The target is an ABM domain-containing protein from Verrucomicrobiales.

Target sequence: MVFVNLQLRIKKGLESEFIEELNVLLKETRAYEGCHAVYFIQNQDDPSNLEFCSKWDSRQHYENYLQWRIDSGILEDVSNRYGDGDPVWRYFDLVSEF

Starting binder: SEIAAIKAKIKALKKKARKLKRKMKKMKRKGEKGWLYYFLKAALRILKRQIRELRKELRKLKREQRRRSN

Co-folded model of the target and the binder:
């Protein structure tokens, strides 16, 4: 079981539109094989910083999902419209859940 | 065979990694280092990790084959 965090920076002023569009896409993410949870979160002190936190059966399951998105071309389109900084991935073992 | 299947997977992944590297190099020369560049960099890292894991599996299977042949 792996917990994946993807940190993004969005062009100022486009955060609400980005959230609405991504909410549609994240339904597909939640339904992808090996996905158990997806949290789409926004930094309260820096609203242009948005992040995904997701729980997967394994790192391989997340990597299959990410490769599928890259191959689809959707990330190029979204990147061009909203992206402003460097995406950052972090991968965690799920040590405990209460 | 299981060894042959793993070798084929490694070859296919290396081909995909070479294609990604060429695309990223072209994007870098053009100054196109937005989100897509970093998503492709993440994909390349994933491919490299997959190749590493398959190579470890291949070495393990070759050791087992030698033991059975003795």

All structures and effects described here were computed by a predictive model, and real binding may differ.

## Step 1: M24V

Binder residue M24, in helix 1, had no lasting contact with the target. Its replacement by valine was predicted to be neutral. V24 made no steady contact either, and the starting design remained the reference, the best design so far.

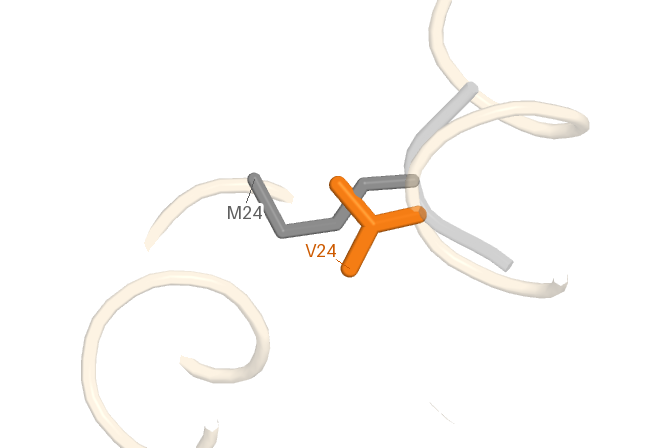
M24V, with no target residue near enough to draw; close-ups show the old side chain in gray, the new in orange and target residues in blue. Throughout, dashed lines are the polar contacts of just the one model drawn; the text follows the consensus of the predictions, so the two can differ.

## Step 2: Y38Q

In helix 2, Y38 hydrogen-bonded to target D86 and rested against that residue and P87 in a loop. With glutamine here, computed binding stayed about level, and the reference stood. The model could not place this variant reliably, so its contacts were unknown.

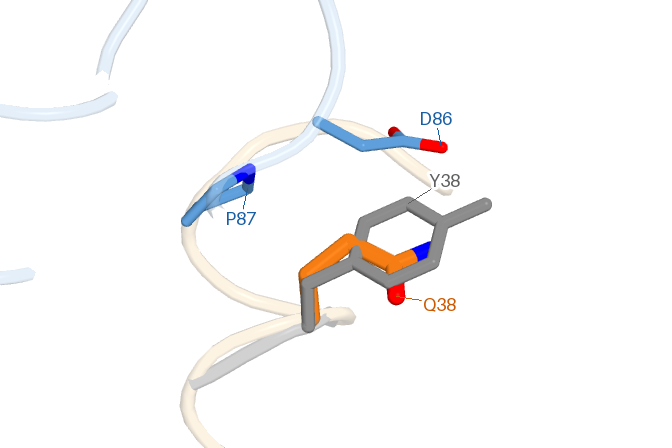
Y38Q beside target D86 and P87.

## Step 3: Y38F

This replacement kept the ring of Y38 but removed the hydroxyl. No change in affinity was expected, and it was not adopted. F38 still lay against target D86 and P87 without the hydrogen bond, suggesting that the bond contributed little.

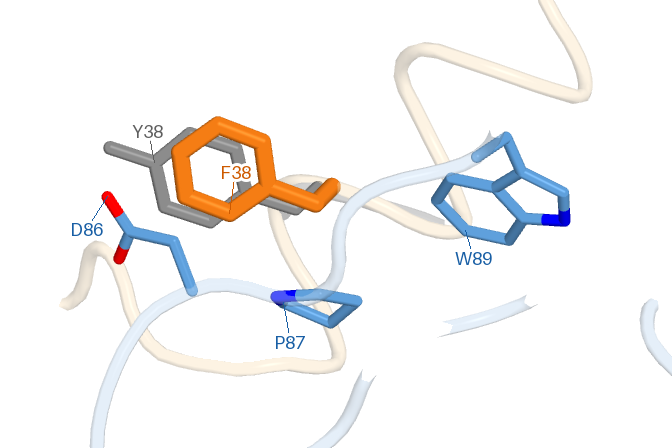
Y38F with target D86, P87 and W89.

## Step 4: W35E, I46D, Q50W

Binder W35 sat among target L8, I10, F18, S79, G83 and P87 and hydrogen-bonded to the G85 backbone. I46 touched target E63, and Q50 grazed Q60.

Together the replacements were predicted to destabilize the complex, and they were dropped. No reliable arrangement emerged. A carboxylate in the largely nonpolar site of W35, or another beside E63, could have been costly, but the individual effects were not separated.

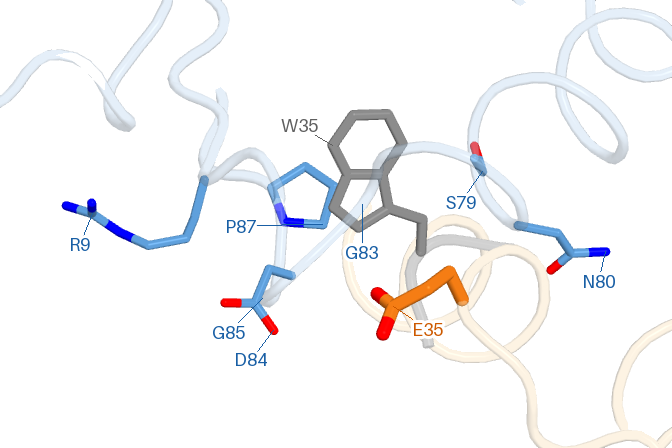
W35E with target residues including S79, G83, G85 and P87.

## Step 5: K16E, Y38W, F39L, R49H

Binder K16 formed a salt bridge with target D71, Y38 met the D86–P87 loop, and F39 lay against I70, L75 and W89. R49 bonded to target Q60 and E63, close to the like-charged R59.

This variant was less likely to bind, by the model, and was discarded. Its position on the target was uncertain. Reversing the charge facing D71 and losing the ring at 39 were plausible causes, though neither was tested alone.

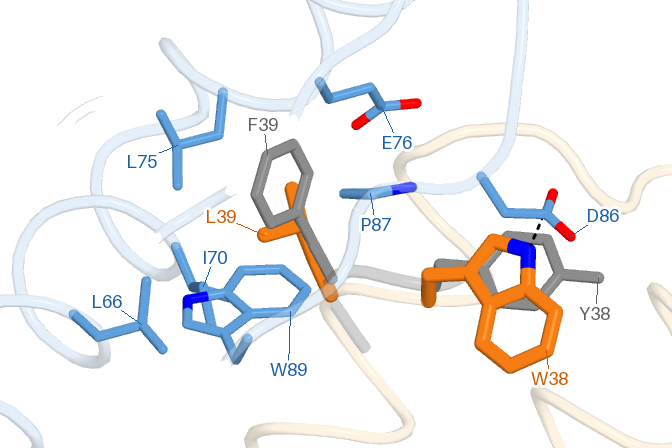
F39L and Y38W with target I70, L75, D86, P87 and W89.

## Step 6: W35M

Methionine took the place of the bulky W35, which reached target I10 and F18 and bonded to the G85 backbone. Computed binding went up, making this the new reference.

M35 gave up those contacts but kept target L8, S79, G83 and P87, while binder F39 gained contact with P87. A slimmer, flexible nonpolar side chain may have let the helix settle more comfortably.

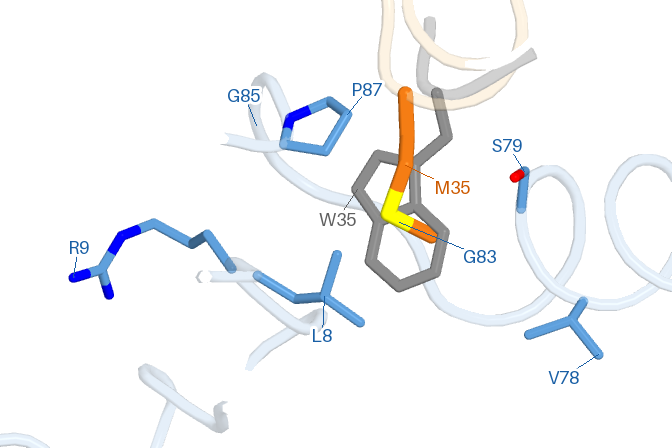
W35M with target residues including L8, S79, G83 and P87.

## Step 7: L36N, A42L, A43Y, L47T

Along helix 2, L36 touched target E76, A42 touched W89, A43 touched I70 and L47 touched Q67. The combination was expected to reduce affinity sharply and was set aside.

The model found no dependable way to seat the binder. Larger side chains in place of the two alanines may have held the helix off the target, although the other replacements could also have contributed.

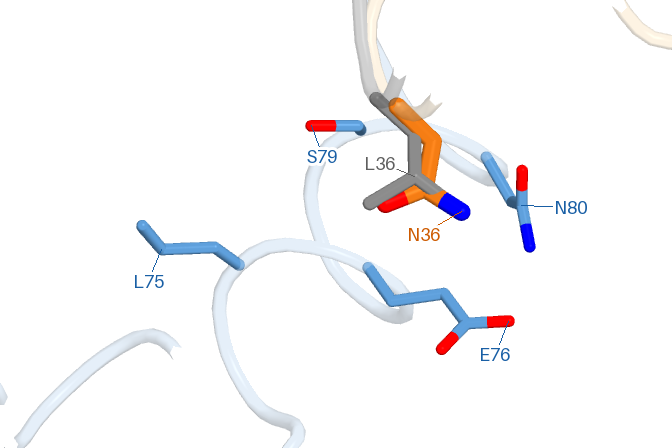
L36N with target L75, E76, S79 and N80.

## Step 8: L40I

Binder L40 only brushed target I70. Exchanging it for its isomer left computed binding essentially unchanged, so the reference was retained. I40 had no persistent target contact, consistent with a peripheral position.

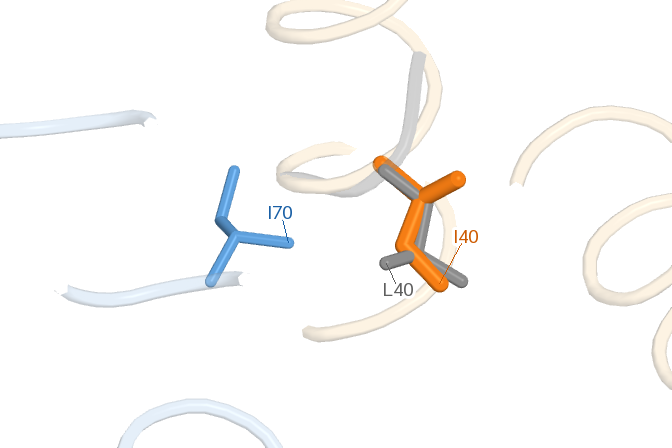
L40I near target I70.

## Step 9: A43G

This replacement removed the methyl group with which binder A43 met target I70. It was predicted to be beneficial and was carried forward.

G43 made only faint contact with target Q67 and I70. Glycine usually costs helix stability, but here it may have allowed a closer approach. That would fit the outcome with tyrosine in step 7, without proving its cause.

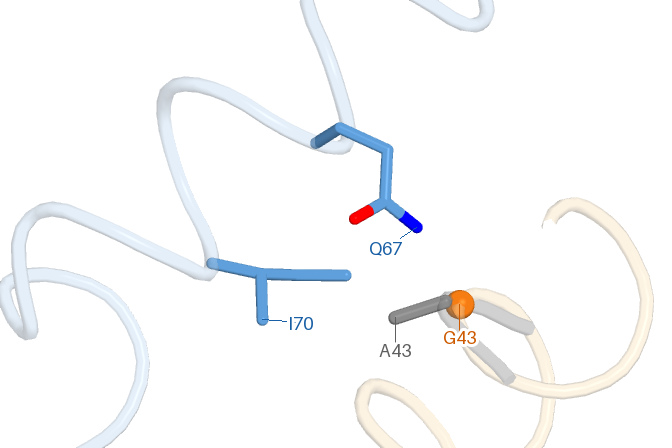
A43G facing target Q67 and I70.

## Step 10: L36Y

Binder L36, which leaned on target E76, became tyrosine. The resulting design was more likely to bind, by the model, and became the reference. Y36 reached target L75 as well as E76, so its broad ring probably covered more of that helix.

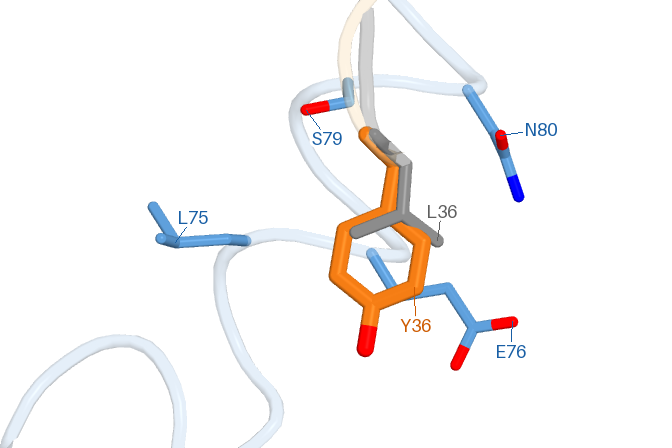
L36Y with target L75, E76, S79 and N80.

## Step 11: L20N, Y38Q, I46N

Binder L20 skimmed target I70, Y38 rested on D86 and P87, and I46 touched E63. The three replacements were jointly predicted to stabilize the complex, and all were kept.

N20 hydrogen-bonded to target Q67, while Q38 and N46 preserved their predecessors' contacts. Binder Q50 now lay against target Q60 and bonded to it and E63, whereas the G43 backbone lost a hydrogen bond to Q67. Amides may have suited this polar stretch better than hydrocarbon side chains, but no single replacement could be credited.

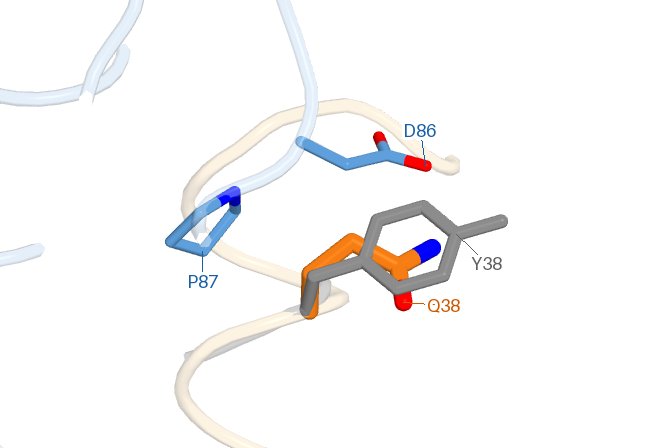
Y38Q against target D86 and P87.

## Step 12: K23L, Y36K, F39V, R49H

Binder K23 lightly touched target I70, Y36 covered L75 and E76, and R49 paired with E63. F39 by now nestled among target L6, L66, L75, P87 and W89.

Computed binding fell steeply, and the reference stayed in place. The variant could not be positioned with confidence. Losing both aromatic rings probably stripped away much of the nonpolar contact, though the effects of the four replacements could not be told apart.

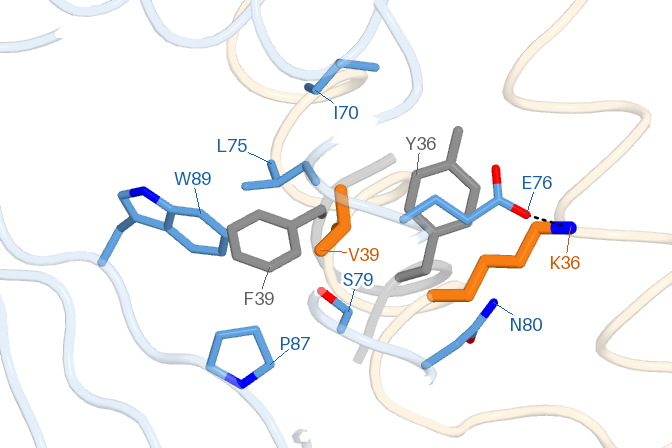
F39V and Y36K with target residues including I70, L75, E76, P87 and W89.

## Step 13: Q50K

Binder Q50 lay against target Q60 and hydrogen-bonded to Q60 and E63. Lysine here was predicted to be neutral and was not taken up. K50 kept the contact with Q60 but neither hydrogen bond, implying that these bonds were dispensable.

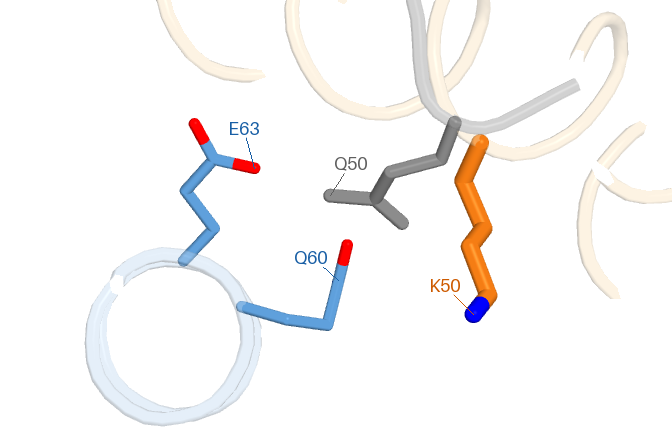
Q50K with target Q60 and E63.

## Step 14: K16T, K19R, L40V, Q50K

Binder K16 held the salt bridge to target D71, and K19 had no stable contact. L40 grazed target I70, and Q50 bonded to Q60 and E63. This set was expected to enhance affinity and gave a new reference.

R19 took over the bridge to D71, T16 touched target Q67, V40 still grazed I70 and K50 rested on Q60. Binder K23 and Y36 gained hydrogen bonds to the I70 backbone, while M35 lost contact with target P87. Since Q50K alone had been neutral, the gain may have come from the rearranged contacts around I70 and D71.

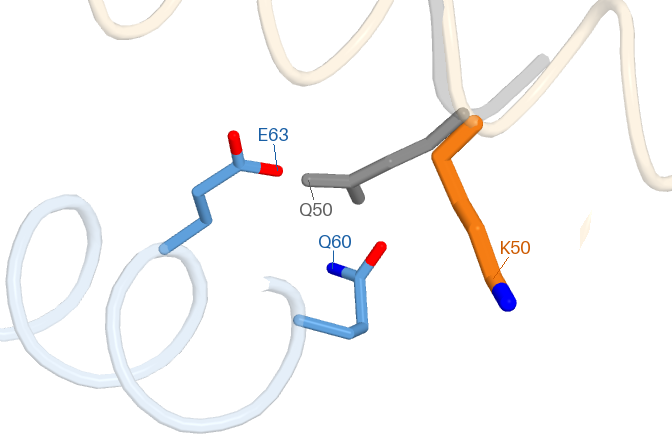
Q50K beside target Q60 and E63.

## Step 15: Q38H

Histidine replaced binder Q38, which lay on target D86 and P87. By the model, binding was about as likely as before, and glutamine was retained.

H38 kept those contacts and added a hydrogen bond to D86, while binder Y36 lost its bond to the I70 backbone. As in step 3, bonding to D86 seemed to matter little.

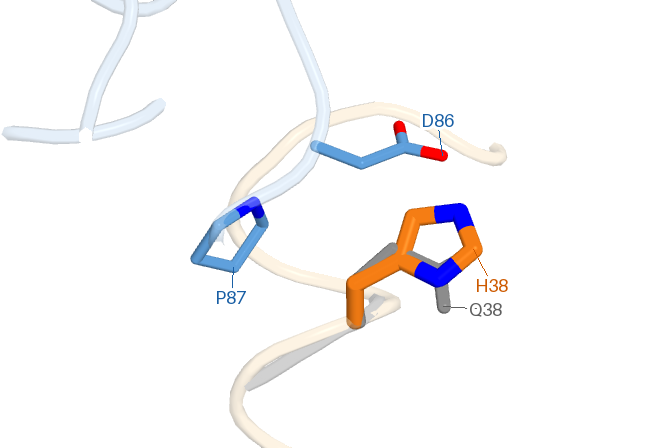
Q38H with target D86 and P87.

## Step 16: R49S

Binder R49 formed a salt bridge with target E63 while sitting near the positive R59. Shortening it to serine had no clear effect on computed binding, and the reference was unchanged.

S49 made no lasting target contact, and binder Y36 again lost its bond to I70. Relief from repulsion by R59 may have offset the lost bridge.

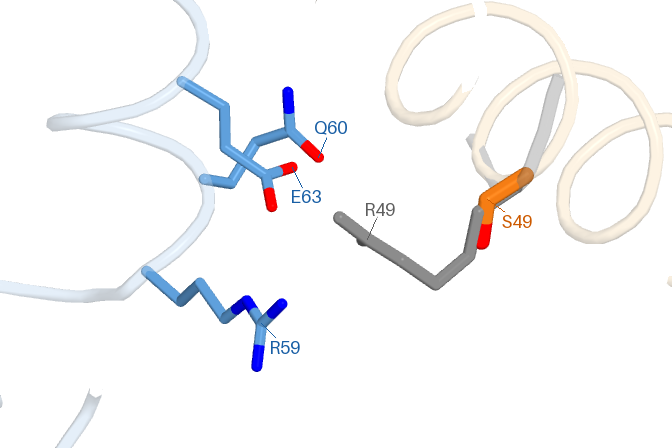
R49S with target R59, Q60 and E63.

## What the target asks of a binder

The best design was that of step 14, predicted to be far more likely to bind than the start, with a confidently modelled interface.

Final binder: SEIAAIKAKIKALKKTARRNKRKMKKMKRKGEKGMYYQFVKAGLRNLKRKIRELRKELRKLKREQRRRSN

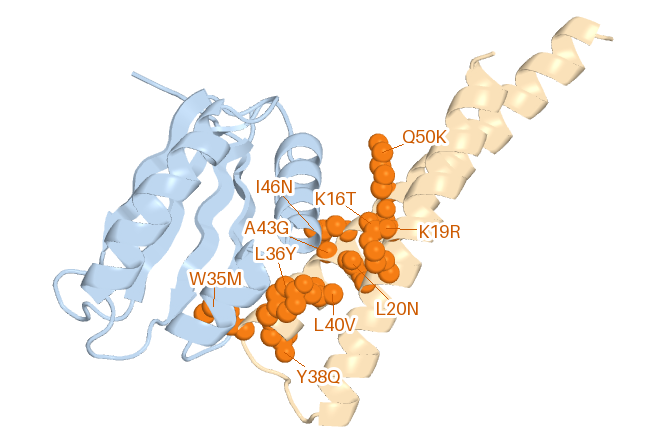
The final complex, with the target pale blue, the binder pale orange and side chains that differ from the start as orange spheres.

The predictions favored a nonpolar center on binder helix 2: methionine at 35 against target L8, tyrosine at 36 over L75 and E76, and phenylalanine at 39 among L6, L66, L75, P87 and W89. Small residues appeared to suit the neighboring positions, with alanine at 42 against target W89 and glycine at 43 facing I70.

Around this center, the favored designs carried polar partners, though these arrived in groups: binder R19 for target D71, N20 for Q67 and N46 beside E63. Binder positions 24, 38, 40, 49 and 50 tolerated the single replacements tried.

The predictions disfavored combinations that put acids at binder 16, 35 or 46, enlarged 42 and 43, or removed the ring at 39. Extra hydrogen bonds at 38 or 50 brought no predicted advantage on their own.